User: The target is a phosphopantetheine-binding protein from Nocardia: MTSSIEEQIGRIIAGLAPKADISIEPNSRLVEDLGFNSLILLELAIALEAEFSLPDLDPSAAAQIVTVADVIELTVGRLPAAESEPV

The starting nanobody, numbered sequentially along its chain, is: EVQLVESGGGLVQAGGSLRLSCAASGFTVSTTSMYWYRQAPGKEREWVAAILRSGQTLYADSVKGRFTISRDNSKNTVYLQMNSLKPEDTAVYYCNVNIPVSEGRSDSYWGQGTQVTVSS

Backbone model:
């Protein structure tokens, strides 16, 4: 285990964002704040599926993604239980 | 009409505790993500904590282990329990919500803020 899931997601998003000097936080909006377009959103989906071993993301769930927090919630909600630590 | 009203701020000695409240109206707190931010004098507003629709909580590194965000759906209120307070926690604390207005877009709402002052 390396970094927290939130930190890993943040690094993936930062690596794809067009501007590296923008602060990334859970309330950051992918399109409006970080400059994502539809291609980068697709690249994000692919990266998340690969990094976290997720099944193909539902397009309707993807349409509801506005912020970094939305990405975190979607990813965590689809994780296999074995990757989560117990409380 | 969406409204957020923070309360619970005050003056406290270092090492002390405070509990902030954010009373919400015009929407149901469990249907959206809620956020706490703070702004110290001369500094940019910074994110502190979030509680997501699922109930999952997120924290800035500077407050992990000391602050706890929670919500009470019956009172439509979000809380920030702040323990082990330090002088660098001194700031105006704001709660925030983004309310969807159309596909992929939202309006951002902020409370008036509540002052937290931590003396050494």
């Amino acid at each position: 285990m390396t970094s927290s899931i939130e930190e890993q997601i943040g690094r993936i998003i930062a690596g794809l964002a067009p501007k590296a000097d923008i602060s990334i936080e859970p309330n950051s909006r992918l399109v409006e704040d970080l400059g994502f377009n539809s291609l980068i959103l697709l690249e994000l989906a692919i990266a998340l599926e690969a990094e976290f071993s997720l099944p193909d993301l539902d397009p309707s769930a993807a349409a509801q993604i506005v912020t970094v927090a939305d990405v975190i919630e979607l990813t965590v909600g689809r994780l296999p239980a074995a990757e989560s630590e117990p409380v | 009409e969406v409204q957020l009203v923070e309360s619970g701020g005050g003056l406290v000695q270092a090492g002390g505790s405070l509990r902030l409240s954010c009373a919400a109206s015009g929407f149901t707190v469990s249907t959206t993500s809620m956020y706490w931010y703070r702004q110290a004098p001369g500094k940019e507003r910074e994110w502190v904590a979030a509680i997501l629709r699922s109930g999952q909580t997120l924290y800035a590194d500077s407050v992990k282990g000391r602050f706890t965000i929670s919500r009470d759906n019956s009172k439509n209120t979000v809380y920030l329990q702040m323990n082990s307070l330090k002088p660098e926690d001194t700031a105006v604390y704001y709660c925030n919500v983004n309310i969807p207005v159309s596909e992929g877009r939202s309006d951002s709402y902020w409370g008036q803020g509540t002052q937290v002052t931590v003396s050494s």

Every structure and binding outcome here is a prediction, with no experimental measurement behind it.

The first mutant pairs R53F with G104P. In the binder, CDR2's R53 forms salt bridges with target D70 and E73, while CDR3's G104 only grazes target E32, A63 and V66. What happens?

Model: Computed binding goes down, and no reliable pose emerges. Removing a positive charge beside two acids may hurt, as may stiffening CDR3, but the effects cannot be separated.

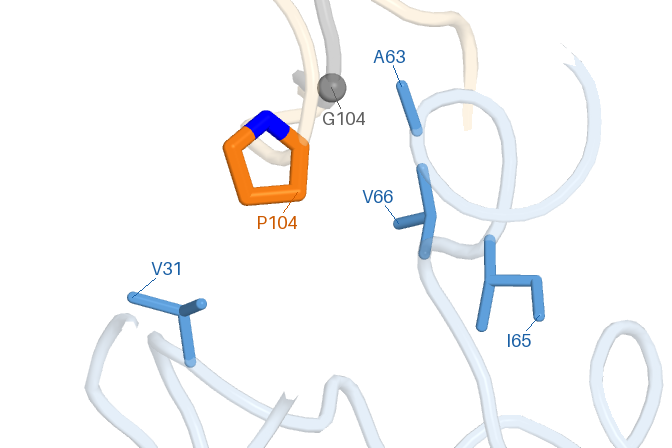
G104P is shown with the old residue in gray, the new in orange, and target V31, A63, I65 and V66 in blue. In every panel, a dashed line is a polar contact in that particular model; the description keeps to bonds found in a majority of the models.

User: What about Y35L with R53N? Binder Y35, in CDR1, rests against target P26, N27 and A69, and R53 pairs with the two acids.

Model: This mutant underperforms the starting design in silico and cannot be placed with confidence. Leucine lacks the broad ring and asparagine the charge, so either could be responsible.

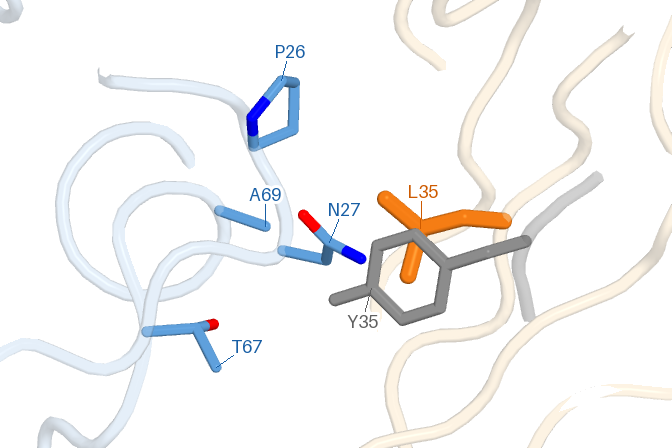
Y35L appears beside target P26, N27, T67 and A69.

User: And Y35F, at that same patch, with L52Y? Binder L52, in CDR2, lies against target E73.

Model: The pair is computed to be unfavorable, again with an uncertain pose. Keeping a ring at 35 is not enough here; perhaps the hydroxyl matters, or tyrosine is too bulky at 52.

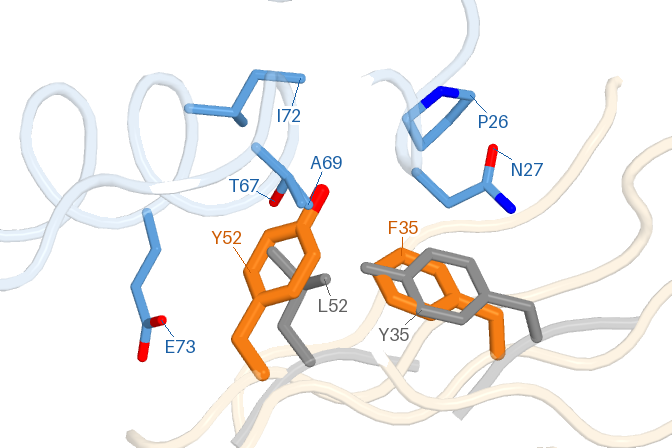
Y35F and L52Y are drawn with target P26, N27, A69, I72 and E73.

User: Binder L58, in CDR2, contacts target E6 and P26. How does L58P fare?

Model: It is less likely to bind, by the model, and has no dependable bound arrangement. Proline removes both leucine's reach and a backbone NH, which probably disturbs the packing or the strand itself.

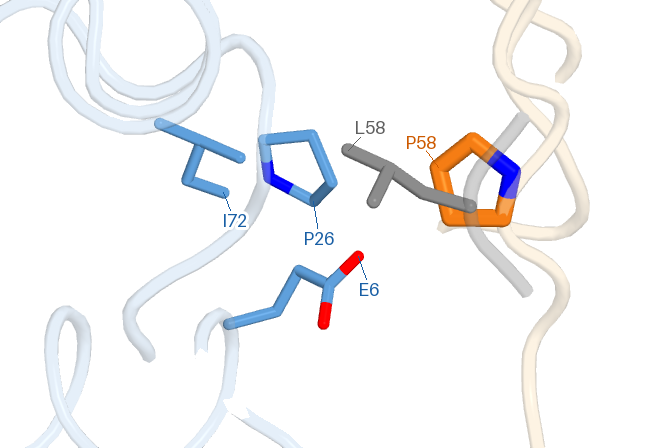
L58P is shown near target E6, P26 and I72.

User: Next is Y35M with N98S. Binder Y35 covers target P26, N27 and A69, and CDR3's N98 hydrogen-bonds to that same N27.

Model: Computed binding falls, so the starting design remains the running best. There is no trustworthy pose to inspect, though changing two partners of target N27 may loosen that patch.

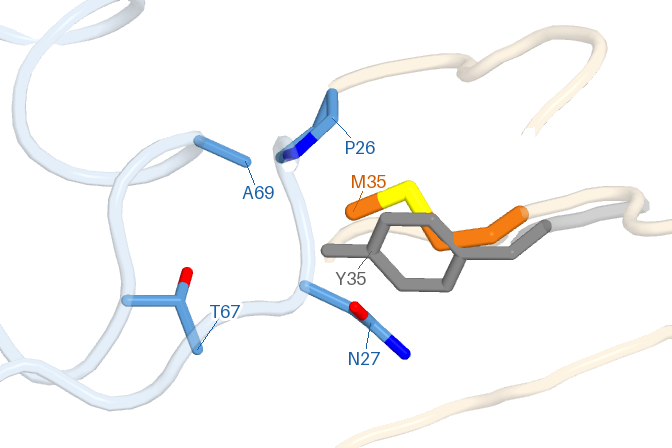
Y35M is pictured with target P26, N27, T67 and A69.

User: What do G104N and S106G do in CDR3? Binder G104 skims target E32, A63 and V66, and S106 hardly reaches target R29.

Model: Computed binding goes up sharply, and this mutant becomes the running best. N104 packs against target L41, hydrogen-bonds to the backbone of target A62 and I65, and makes a backbone-to-backbone bond with A63. The backbone of binder G106 bonds to target R29 and E32. Binder N98, E103 and R105 also gain packing against target T67, A63 and V31, respectively. Asparagine's amide suits exposed backbone, and glycine may let the loop settle closer, though neither mutation can take sole credit.

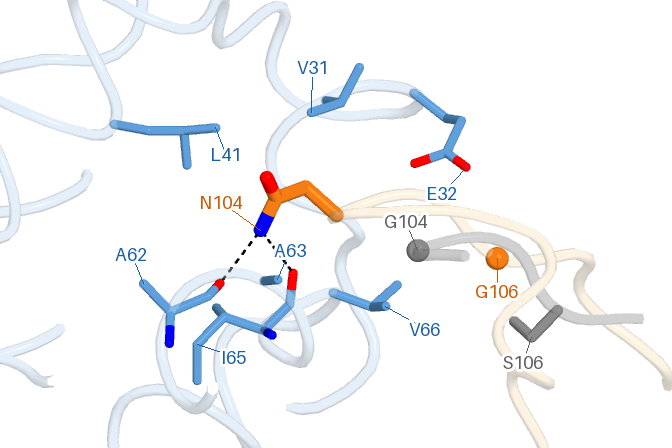
G104N and S106G appear among target V31, E32, L41, A62, A63 and I65.

User: On that background, what about S33D with E103I? CDR1's S33 lightly brushes target A69 and D70, and CDR3's E103 leans on target A63.

Model: The combination is computed to be unfavorable. I103 keeps the contact with target A63, but D33 sits near target D70 and E73, and binder P100 loses its packing against target V66. Repulsion among the acids is a plausible cause.

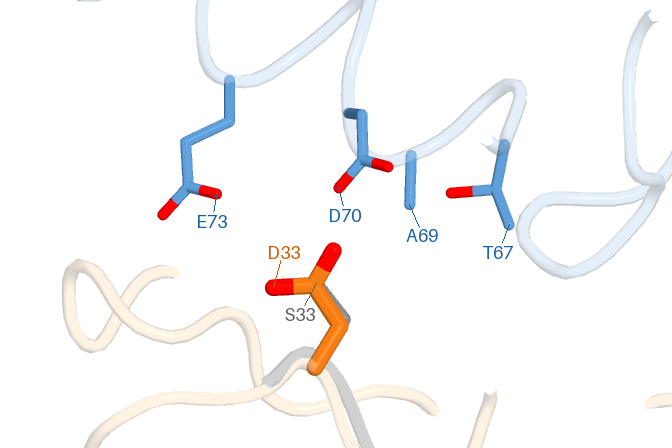
S33D is drawn beside target T67, A69, D70 and E73.

User: And S33N with Q56R? Binder S33 has only those faint contacts, while Q56, in CDR2, hydrogen-bonds to target E6.

Model: This mutant outperforms the running best in silico, and both mutations carry forward. N33 packs against target A69 and hydrogen-bonds to D70, while R56 lies against target V76. Binder R53 loses its salt bridge to target E73, and binder S54 its packing there. A neutral amide and an added positive charge both plausibly suit this acidic surface.

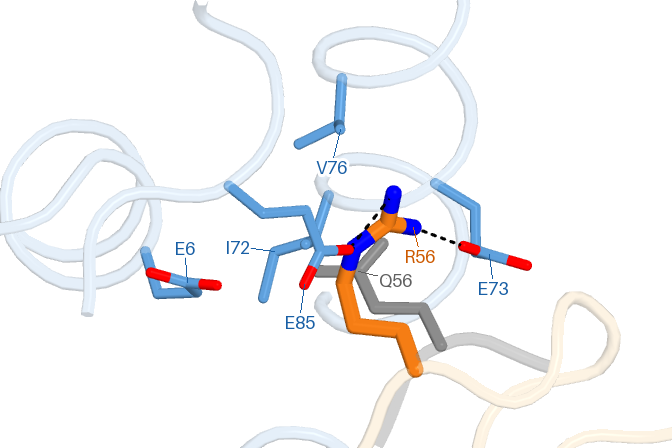
Q56R is shown with target E6, I72, E73 and V76.

User: Binder S108, in CDR3, makes only glancing contact with target R29. What does S108N do?

Model: It is more likely to bind, by the model, and becomes the running best. N108 hydrogen-bonds to target N27, while binder Y37 and N98 give up bonds to that residue and N98 stops packing against target R29. The longer amide's new bond apparently outweighs those losses.

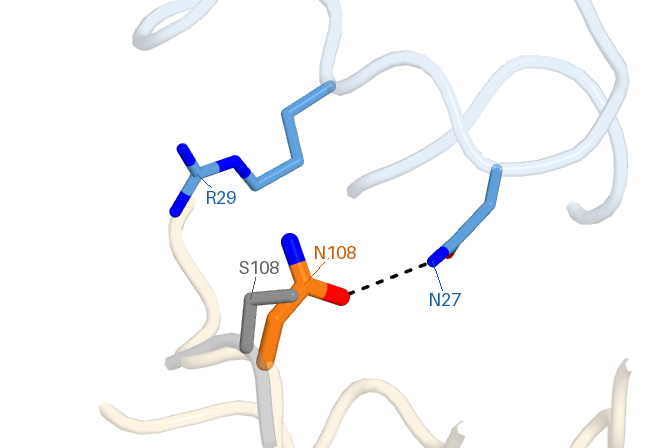
S108N appears next to target N27 and R29.

User: How about R56E with N104G? In the running best, R56 forms a salt bridge with target E6 besides touching V76, and N104 engages target L41, A62, A63 and I65.

Model: Computed binding drops steeply. E56 puts a negative charge near target E6, and G104 merely grazes target I65 and V66. Binder L52, E103 and G106 lose contacts too. Two separate anchors probably weaken together.

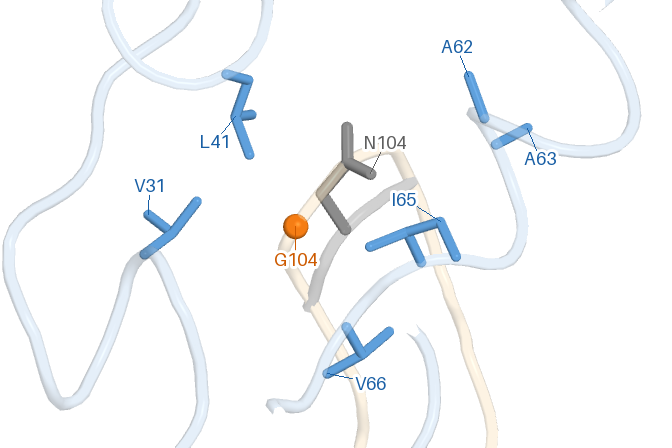
N104G is pictured with target L41, A62, A63, I65 and V66.

User: What of L58Y with G106L? Binder L58 sits against target E6 and P26, and G106 bonds through its backbone to target R29 and E32.

Model: This mutant is far less likely to bind, by the model, and its placement is unresolved. Leucine may prevent a loop shape that glycine allows, or tyrosine may crowd its site.

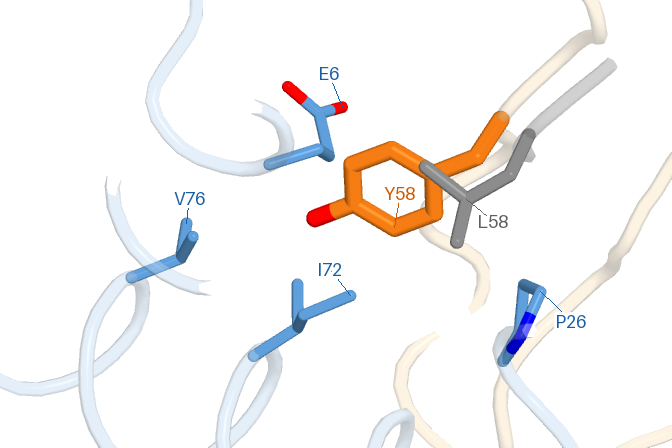
L58Y is drawn near target E6, P26, I72 and V76.

User: Next come L52F and R56S. Binder L52 now contacts target I72 and E73, and R56 holds target E6 and V76.

Model: The pair is computed to be strongly unfavorable. F52 adds contact with target A69, and binder R53 regains its bridge to target E73, but S56 has no lasting partner. Binder S54 loses a hydrogen bond to target E73, and binder L58 leaves target P26. Losing arginine while accommodating a larger ring may shift CDR2.

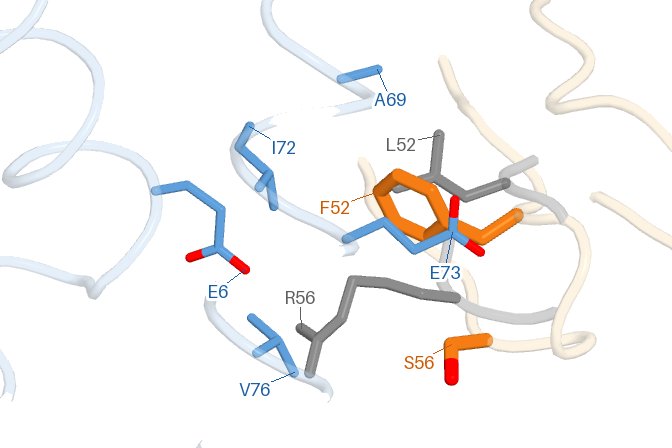
L52F and R56S appear with target E6, A69, I72, E73 and V76.

User: And R56E with L58N? Both old residues touch target E6, with R56 also on target V76 and L58 on target P26.

Model: It underperforms by a wide margin in silico. E56 makes no stable contact, and N58 scarcely reaches target E6. Binder N33, Y37 and S54 each lose a hydrogen bond, suggesting that the disturbance spreads across the interface.

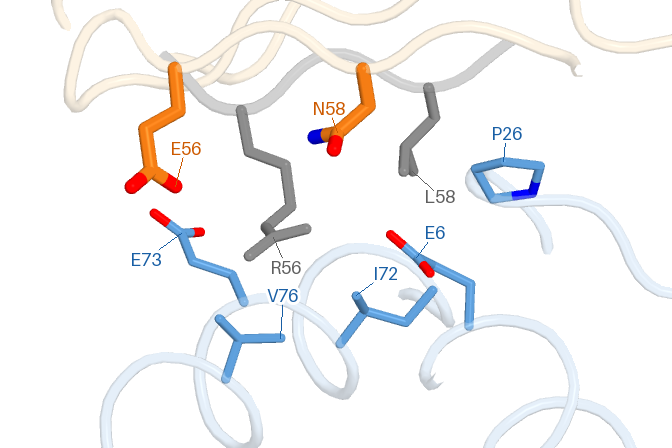
R56E and L58N are shown beside target E6, P26, I72, E73 and V76.

User: What does R56E do alone, replacing the arginine that meets target E6 and V76?

Model: Computed binding goes down. E56 faces the like-charged target E6, and new contacts from binder R53 and S54 to target E73 do not compensate. This isolates a preference for arginine over glutamate, probably reflecting charge and reach. The decline is smaller than when N104G or L58N accompanies it, implying that each adds its own cost.

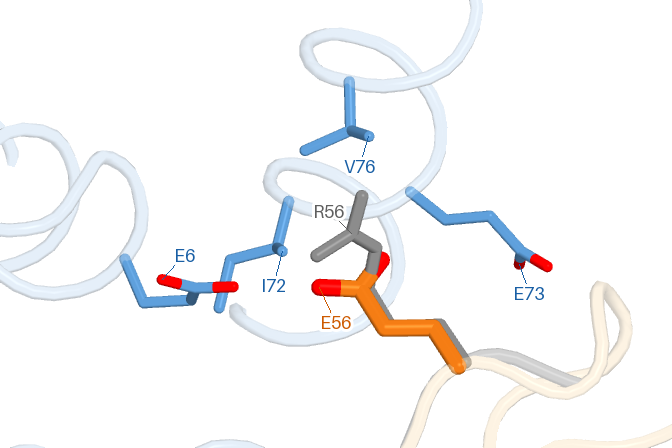
R56E is pictured near target E6, I72, E73 and V76.

User: How does R53K with R56S compare? Binder R53 now only brushes target E73, while R56 has its contacts with target E6 and V76.

Model: It is less likely to bind than the running best, by the model. K53 just skims target D70 and E73, and S56 holds nothing consistently, although binder R105 gains packing against target V31. Losing R56's contacts seems the likelier cause. The steeper fall when R56S comes with L52F hints that phenylalanine is a further burden.

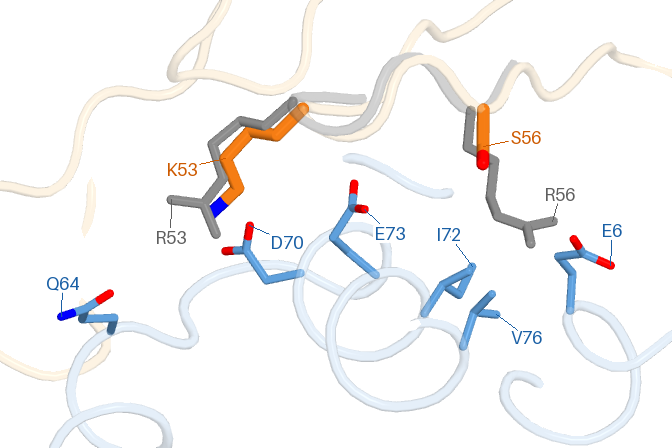
R56S and R53K are drawn with target E6, D70, E73 and V76.

User: What about N33F with G106Q? Binder N33 touches target A69 and bonds to D70, and G106's backbone bonds to target R29 and E32.

Model: Computed binding falls a long way. F33 packs against target A69, D70 and E73 without the hydrogen bond, and Q106 has only slight contact with target V66. Binder Y37, R53 and K64 gain polar contacts, while Y35, S54 and N98 each lose a contact. The added packing seemingly cannot replace the hydrogen bonds at the two mutated sites.

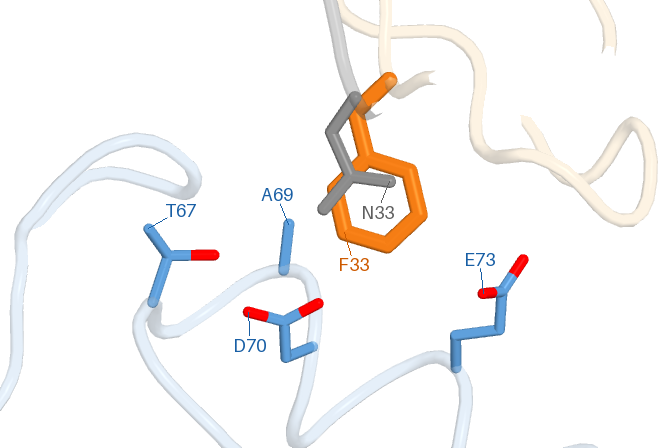
N33F appears beside target T67, A69, D70 and E73.

User: And Y35V with L52F? Binder Y35 spans target P26, N27 and A69, and L52 meets target I72 and E73.

Model: This mutant underperforms in silico. V35 retains only target P26, while F52 adds target A69. Binder Y37 moves from target E25 to N27, and binder R56 switches its salt bridge from target E6 to E73. A smaller residue at one site and a larger one at the other may reseat the binder less snugly.

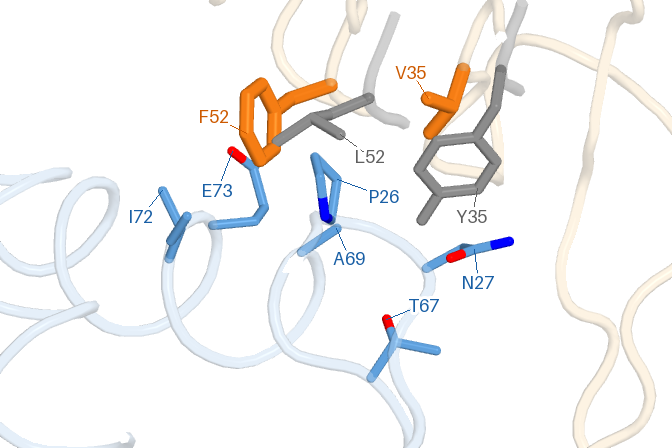
L52F and Y35V are shown with target P26, N27, A69, I72 and E73.

User: Which design is best overall, and what does this target want from a binder?

Model: The best carries S33N, Q56R, G104N, S106G and S108N, and it far outperforms the starting design in silico, with a confidently predicted interface: EVQLVESGGGLVQAGGSLRLSCAASGFTVSTTNMYWYRQAPGKEREWVAAILRSGRTLYADSVKGRFTISRDNSKNTVYLQMNSLKPEDTAVYYCNVNIPVSENRGDNYWGQGTQVTVSS

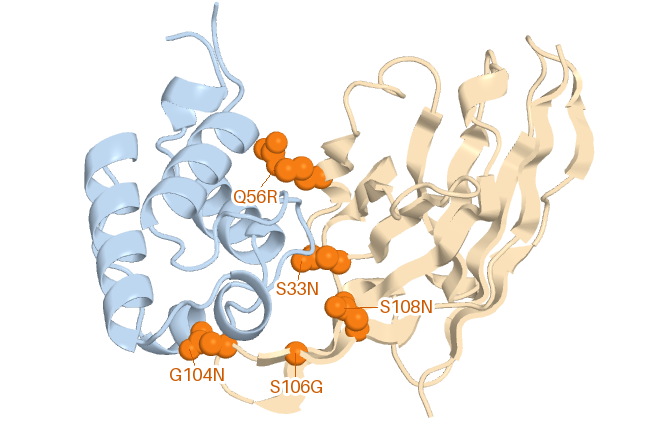
The whole complex shows the target in pale blue and the binder in pale orange, with side chains that differ from the start as orange spheres.

The predictions favor a CDR3 held by hydrogen bonds. That means asparagine at 104 to meet the target backbone at A62, A63 and I65, glycine at 106 beside target R29 and E32, and asparagine at 108, which joins binder N96 in bonding to target N27. Facing the target's acids, they favor a neutral amide at 33 for D70 and a long, positive side chain at 56 for E6 and V76, with binder S54 bonding to target E73.

The favored design also keeps its original packing: aromatic Y35, Y37 and W47 around target E25, P26 and N27, leucine at 52 against target I72 and E73, and leucine at 58 against target E6 and P26.

The predictions disfavor acids at binder positions 33 and 56, serine at 56, glycine at 104, bulk at 106, aromatic rings at 33 and 52, and the tested replacements of Y35 and L58. Only L58P, R56E and S108N are tested singly, so the other preferences are inferred from paired mutations.